The target was a T9SS type A sorting domain-containing protein from Flammeovirga, possibly a single domain of it.

Target sequence: MYREEQEEQLIKNSNSTQATMLKYITTFLYIISITSSFAQYQGGEGGGAHFGETVASVSFDLPITLSSFTLAGNHDGSVTLKWETSTEINNAYFEVQKSIDGRHWNTITEIEGAGNSAVKLAYTYTDNSPNIGKTYYRLHQIDFDKNESYSSVLVYQNGEVETVLSLFTYPNPFVSSFTVTGDEVELSTLKVFDANGREIILSQKIENTNTVTISLVEFPKGMYFIKTRKLSKCVIKK

Starting minibinder sequence: MDKEKYLKKIEEILKKYGDDPEAALEKLEKLSKEFFEEYKKSKDEKDKEKYKEVNNIMGKLFQILLKEIKKLKQ

All structures and effects on binding were computed, and none was tested by experiment.

The first mutant was p.Asn56Lys + p.Leu65Ala, both in the binder's third helix. Asn56 had grazed target Asp145, and Leu65 had no lasting partner. Predicted binding after these substitutions was essentially unchanged. Lys56 formed a salt bridge with Asp145, but binder Gln63 and Lys67 lost contacts with target Leu62, perhaps offsetting it. The starting design remained the running best.

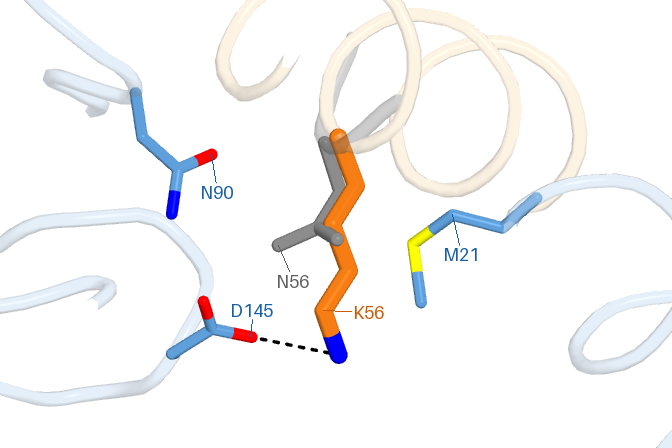
Binder p.Asn56Lys near target Met21, Asn90 and Asp145, with the old side chain overlaid in gray, the new one in orange and target residues in blue. Each close-up shows one of several predicted models, with close polar atoms joined by dashes; the text counts only contacts that most of the models share.

In p.Asn55Thr + p.Leu65Ala, the same alanine accompanied a change at Asn55, which had hydrogen-bonded to target Asn90 and Asn116. The predicted effect on binding was neutral. Thr55 kept only the backbone bond to Asn116 and leaned on target Phe144. The binder shifted, bringing Ala65 against target Phe28 and the first helix against target Lys23 and Tyr24, which may have compensated.

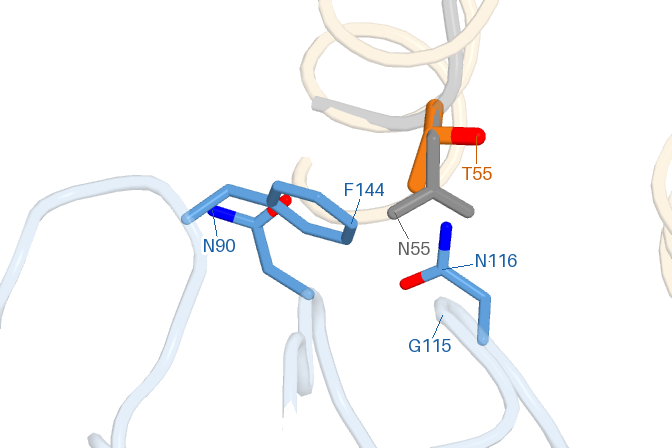
Binder p.Asn55Thr with target Asn90, Gly115, Asn116 and Phe144.

Next came p.Glu29Tyr + p.Phe62Pro. Glu29, in the second helix, had touched target Ser117 and hydrogen-bonded to the Ala118 backbone. Phe62, in the third, had rested on target Ile89 and the Asn116–Ala118 loop. Our model estimated that the pair greatly diminished binding, and it found no reliable placement for the binder. Proline probably disrupted the helix while removing a broad contact, though the bulky tyrosine may have contributed.

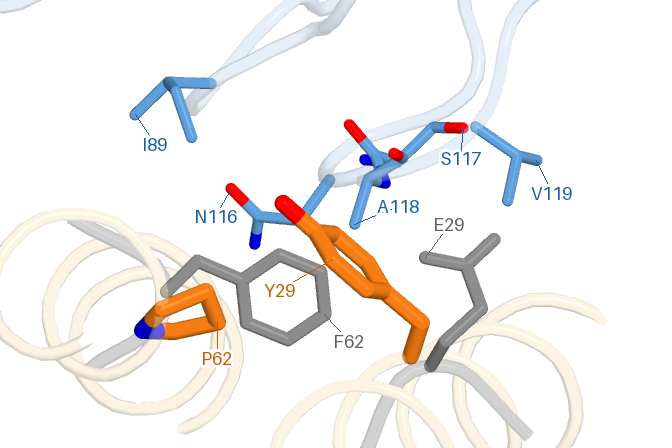
Binder p.Glu29Tyr + p.Phe62Pro, overlaid on the earlier pose, with target Ile89 and Asn116–Val119.

The mutant p.Phe36Arg + p.Phe62Met replaced that same Phe62 along with Phe36, which had lain against target Gly113 and Ala114 from the second helix. Predicted binding stayed put. Arg36 formed a salt bridge with target Glu112 and a hydrogen bond to the Gly113 backbone. Met62 still covered the loop but missed target Ile89, and hydrogen bonds to target Asn90 and Leu62 disappeared. Gains and losses seemed to cancel.

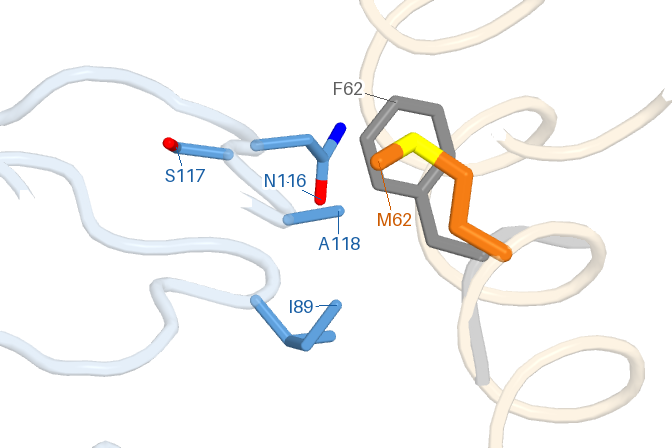
Binder p.Phe62Met with target Ile89 and Asn116–Ala118.

With p.Glu29Arg + p.Leu66Met, the residue beside target Ser117 and Ala118 reversed its charge, and third-helix Leu66, which had touched target Thr87, became more flexible. Predicted affinity fell sharply, and the complex could not be modelled with confidence. Methionine was the milder change, so a long cation fitting poorly against the loop was the likelier, though unproven, cause.

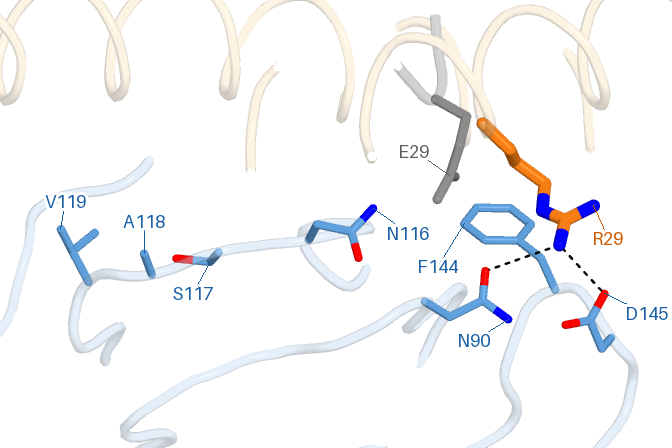
Binder p.Glu29Arg with target Asn90, Asn116–Val119, Phe144 and Asp145.

The pair p.Glu53Arg + p.Leu65Gly altered third-helix Glu53, which had only brushed target Phe38, and the unengaged Leu65. Predicted binding afterwards was reduced, with no dependable pose. Alanine had been tolerated at position 65, so glycine's tendency to loosen helices was a plausible reason, but Arg53 could not be excluded.

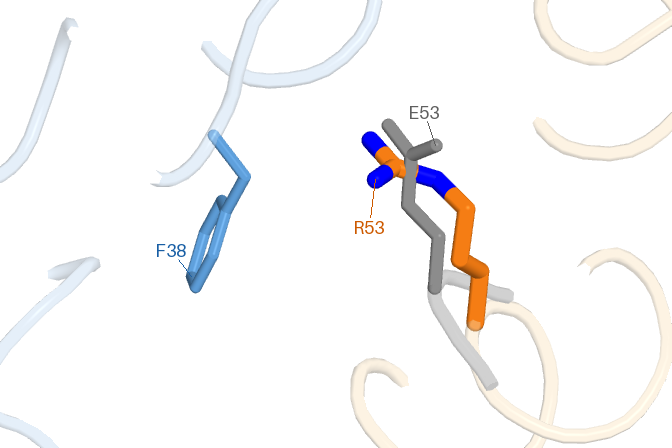
Binder p.Glu53Arg, overlaid on the earlier pose, with target Phe38.

In p.Tyr51Arg + p.Leu61Ile, two third-helix contacts with aromatic rings were changed: Tyr51 had met target Phe144, and Leu61 target Phe28. The predicted effect was negative, and the binder's position became uncertain. Losing the tyrosine ring or placing a β-branched side chain against Phe28 could each have spoiled the fit.

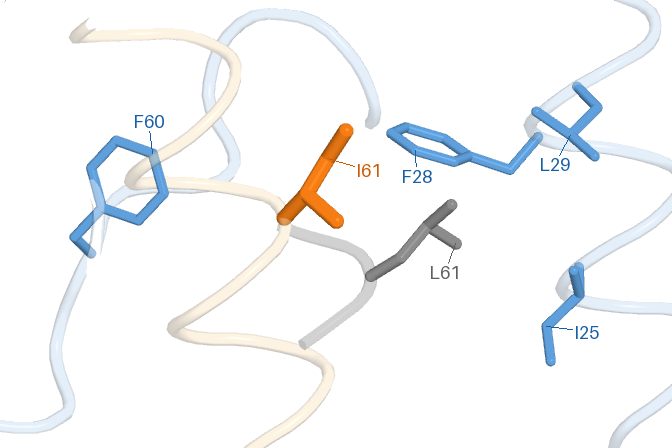
Binder p.Leu61Ile, overlaid on the earlier pose, with target Ile25, Phe28, Leu29 and Phe60.

The mutant p.Leu61Phe + p.Gln63Pro enlarged the side chain facing target Phe28 and removed Gln63, which had hydrogen-bonded to the backbone of target Ser59, Asp61 and Leu62 and touched Phe60 and Leu62. Our model estimated that this diminished binding, and it offered no trustworthy arrangement. Proline probably distorted the third helix, although crowding by Phe61 was also possible.

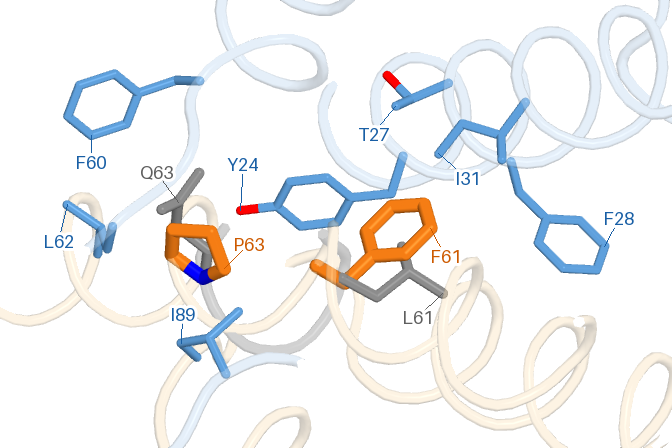
Binder p.Leu61Phe + p.Gln63Pro with target Tyr24, Phe28, Ile31, Phe60, Leu62 and Ile89.

Gln63 was changed again in p.Gln63Leu + p.Lys67Glu, together with Lys67, which had leaned on target Leu62. Predicted binding held level. Leu63 lay against target Phe60 and Ile89, Glu67 had no stable partner, and binder Ile57 reached target Thr35. Nonpolar contact apparently could stand in for the glutamine's hydrogen bonds. The starting design was still the running best.

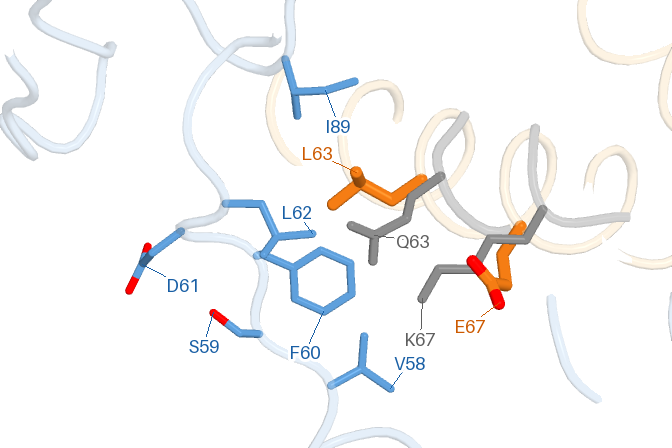
Binder p.Gln63Leu + p.Lys67Glu with target Val58–Leu62 and Ile89.

The mutant p.Phe36Arg + p.Asn56Lys combined two earlier substitutions, at the residue touching target Gly113 and Ala114 and the one grazing target Asp145. Predicted affinity rose greatly, and this became the running best. Arg36 hydrogen-bonded to the Ala114 backbone, while Lys56 lay along target Phe144 and formed a salt bridge with Asp145. Binder Leu61 gained target Ile31, although contacts with target Asn90, Phe60 and Leu62 were lost. Long cations plausibly suited the exposed carbonyls and acidic side chain here. Each had appeared in a neutral mutant with a different partner, so neither could take sole credit.

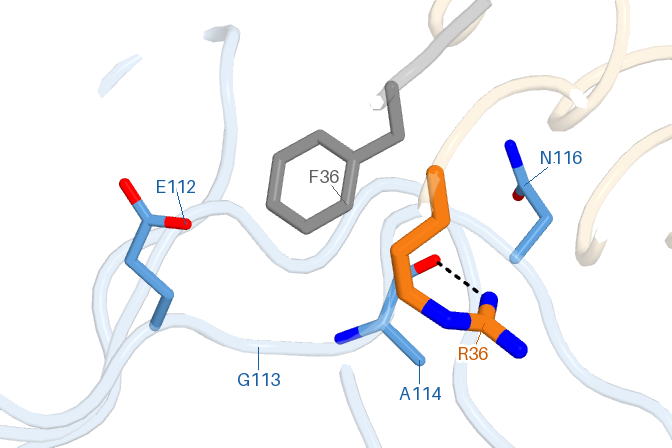
Binder p.Phe36Arg with target Glu112, Gly113, Ala114 and Asn116.

Onto that design went p.Glu29Asn + p.Phe35Leu, both in the second helix. Glu29 had touched target Ser117 and Val119 and hydrogen-bonded to the Ala118 backbone, whereas Phe35 had no regular partner. Predicted binding after the change was improved, and both substitutions were carried forward. Asn29 kept the hydrogen bond and sat against Ala118, Leu35 stayed clear of the target, and binder Ser32 gained target Asn116. A shorter, uncharged residue may have let the helix settle closer to the loop, but an indirect effect of Leu35 remained possible.

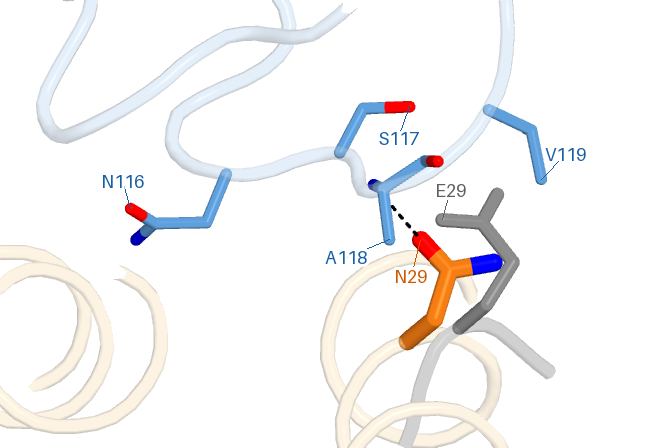
Binder p.Glu29Asn with target Asn116–Val119.

In p.Lys40Arg + p.Leu66Met, the outgoing residues had done little in the running best: second-helix Lys40 had no consistent contact, and Leu66 skimmed target Ile89. The predicted effect was neutral, and the pair was not kept. Arg40 formed a salt bridge with target Glu112 and a hydrogen bond to the Gly113 backbone, while Met66 reached target Thr87, Ile89 and Ala118. Why these additions brought no gain was unclear, but tolerance of Met66 strengthened the earlier suspicion of Arg29.

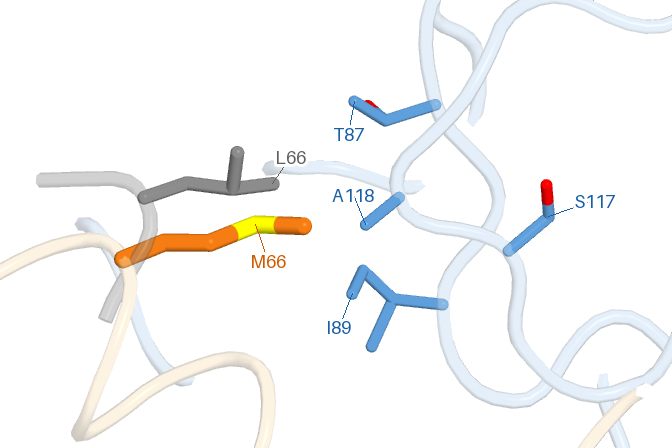
Binder p.Leu66Met with target Thr87, Ile89, Ser117 and Ala118.

The mutant p.Phe62Met + p.Gln63Ile changed Phe62, on the target's Asn116–Ala118 loop, and Gln63, now against target Phe60 and Ile89. Our model estimated that it diminished binding. Both new residues kept those partners, and Ile63 added target Leu62. However, binder Arg36 swapped its bonds to the target's Ala114 and Asn116 backbone for Glu112 and Gly113, and binder Asn55 left target Phe144. The substitutions may have nudged the binder out of its preferred seat.

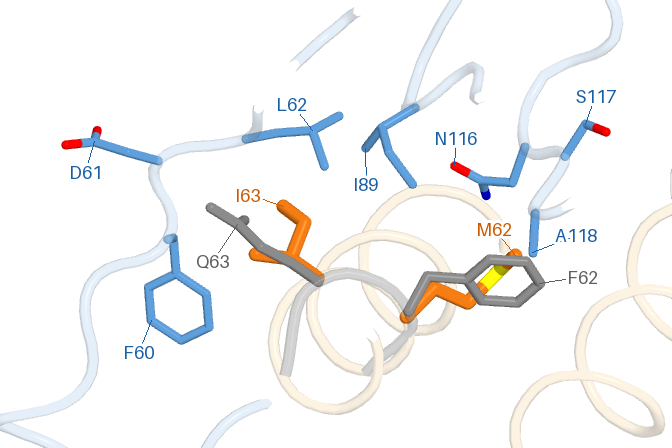
Binder p.Phe62Met + p.Gln63Ile with target Phe60–Leu62, Ile89 and Asn116–Ala118.

For p.Glu4Lys + p.Leu25Glu, the residues replaced were first-helix Glu4, which had no steady partner, and second-helix Leu25, which had rested on target Ala118. Predicted binding dropped steeply. Lys4 only brushed target Gln40 and Tyr41, and Glu25 remained against Ala118. Binder Glu68 gained target Tyr24, but Leu7, Phe62 and Gln63 lost target Phe28, Ser117 and Ile89, respectively. A carboxylate pressed against a methyl group was the likelier problem, though it was not tested alone.

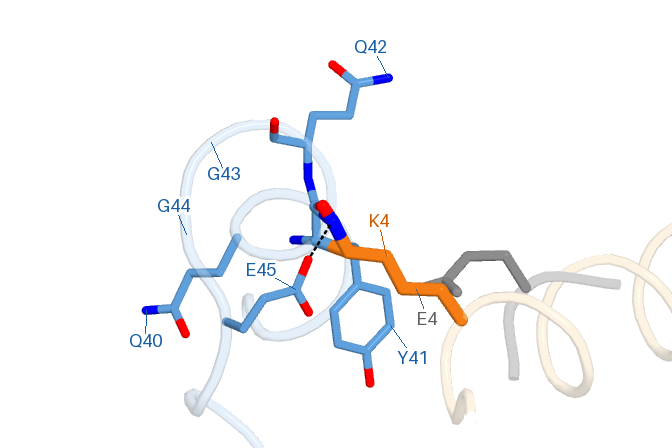
Binder p.Glu4Lys with target Gln40–Glu45.

The pair p.Glu53Phe + p.Leu66Gln replaced Glu53, by now resting on target Phe38, and Leu66, at the edge of target Ile89. Predicted affinity went down. Phe53 instead met target Thr35, Ser36 and Ala39, and Gln66 only grazed target Thr87, Ile89 and Ala118. Binder Ser32 lost target Asn116, and Arg36 lost its bonds to the target's Ala114 and Asn116 backbone. That loosened hold on the loop may have outweighed the new contacts.

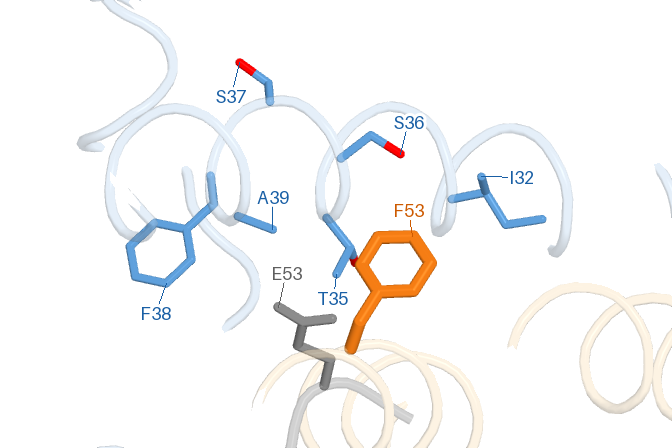
Binder p.Glu53Phe with target Ile32 and Thr35–Ala39.

In p.Glu53Ala + p.Ile64Asp, the side chain on target Phe38 was shortened, and third-helix Ile64, which had nestled among target Tyr24, Thr27 and Val58, became acidic. Predicted binding afterwards was greatly reduced, and no convincing complex emerged. A charge in that largely nonpolar site was the probable cause, although the lost Glu53 side chain may also have mattered.

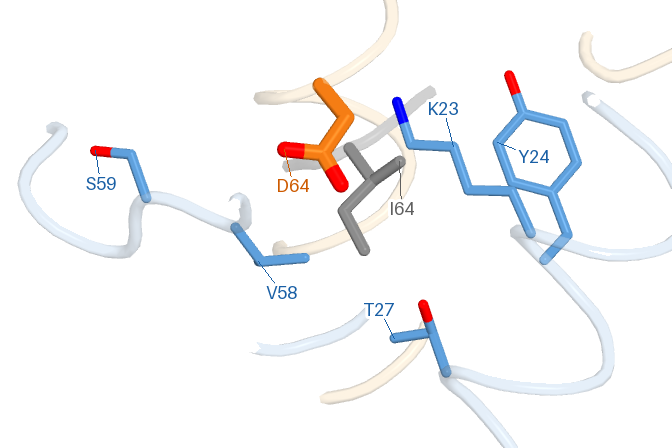
Binder p.Ile64Asp, overlaid on the earlier pose, with target Lys23, Tyr24, Thr27, Val58 and Ser59.

The best design overall was p.Glu29Asn + p.Phe35Leu + p.Phe36Arg + p.Asn56Lys. It was predicted to bind far better than the starting design, with a confidently modelled interface.

Final sequence: MDKEKYLKKIEEILKKYGDDPEAALEKLNKLSKELREEYKKSKDEKDKEKYKEVNKIMGKLFQILLKEIKKLKQ

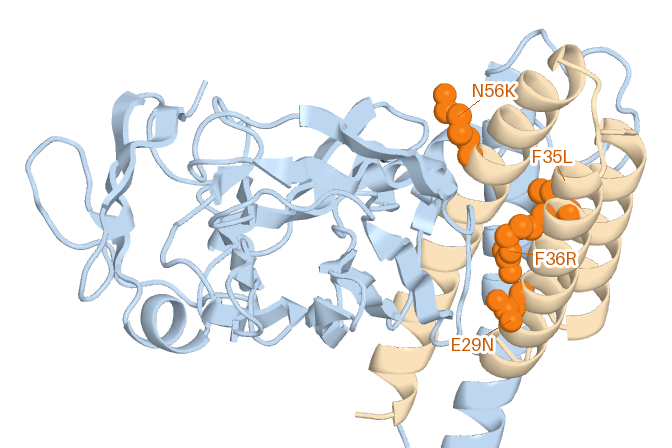
The final complex, with the target in pale blue, the binder in pale orange and the substituted side chains as orange spheres.

The predictions favored a binder that held the target's Ala114–Ala118 loop with both polar and nonpolar groups. Binder Asn29, Ser32, Arg36, Asn55 and Gly59 supplied hydrogen bonds, while Leu25 and Phe62 supplied nonpolar cover. Nearby, binder Tyr51, Lys52 and Lys56 lay against target Phe144, with Lys56 also pairing with Asp145. The target helix running from Tyr24 to Ile32 was met mainly by aliphatic side chains, at binder positions 7, 10, 14, 57, 61, 64 and 65. Binder Gln63 touched target Phe60 and Ile89, and leucine also seemed acceptable there.

Because substitutions came in pairs, individual preferences remained inferences. The predictions favored a compact polar residue at binder position 29 and long cations at 36 and 56 together. They argued against proline or glycine substitutions in the third helix, acidic residues at 25 or 64, and large side chains at 29. Every mutant altering Tyr51, Glu53 or Leu61 also fared worse. Extra contacts, including a salt bridge to target Glu112, were not enough to raise predicted affinity, and the modelled gains went with a secure hold on the loop.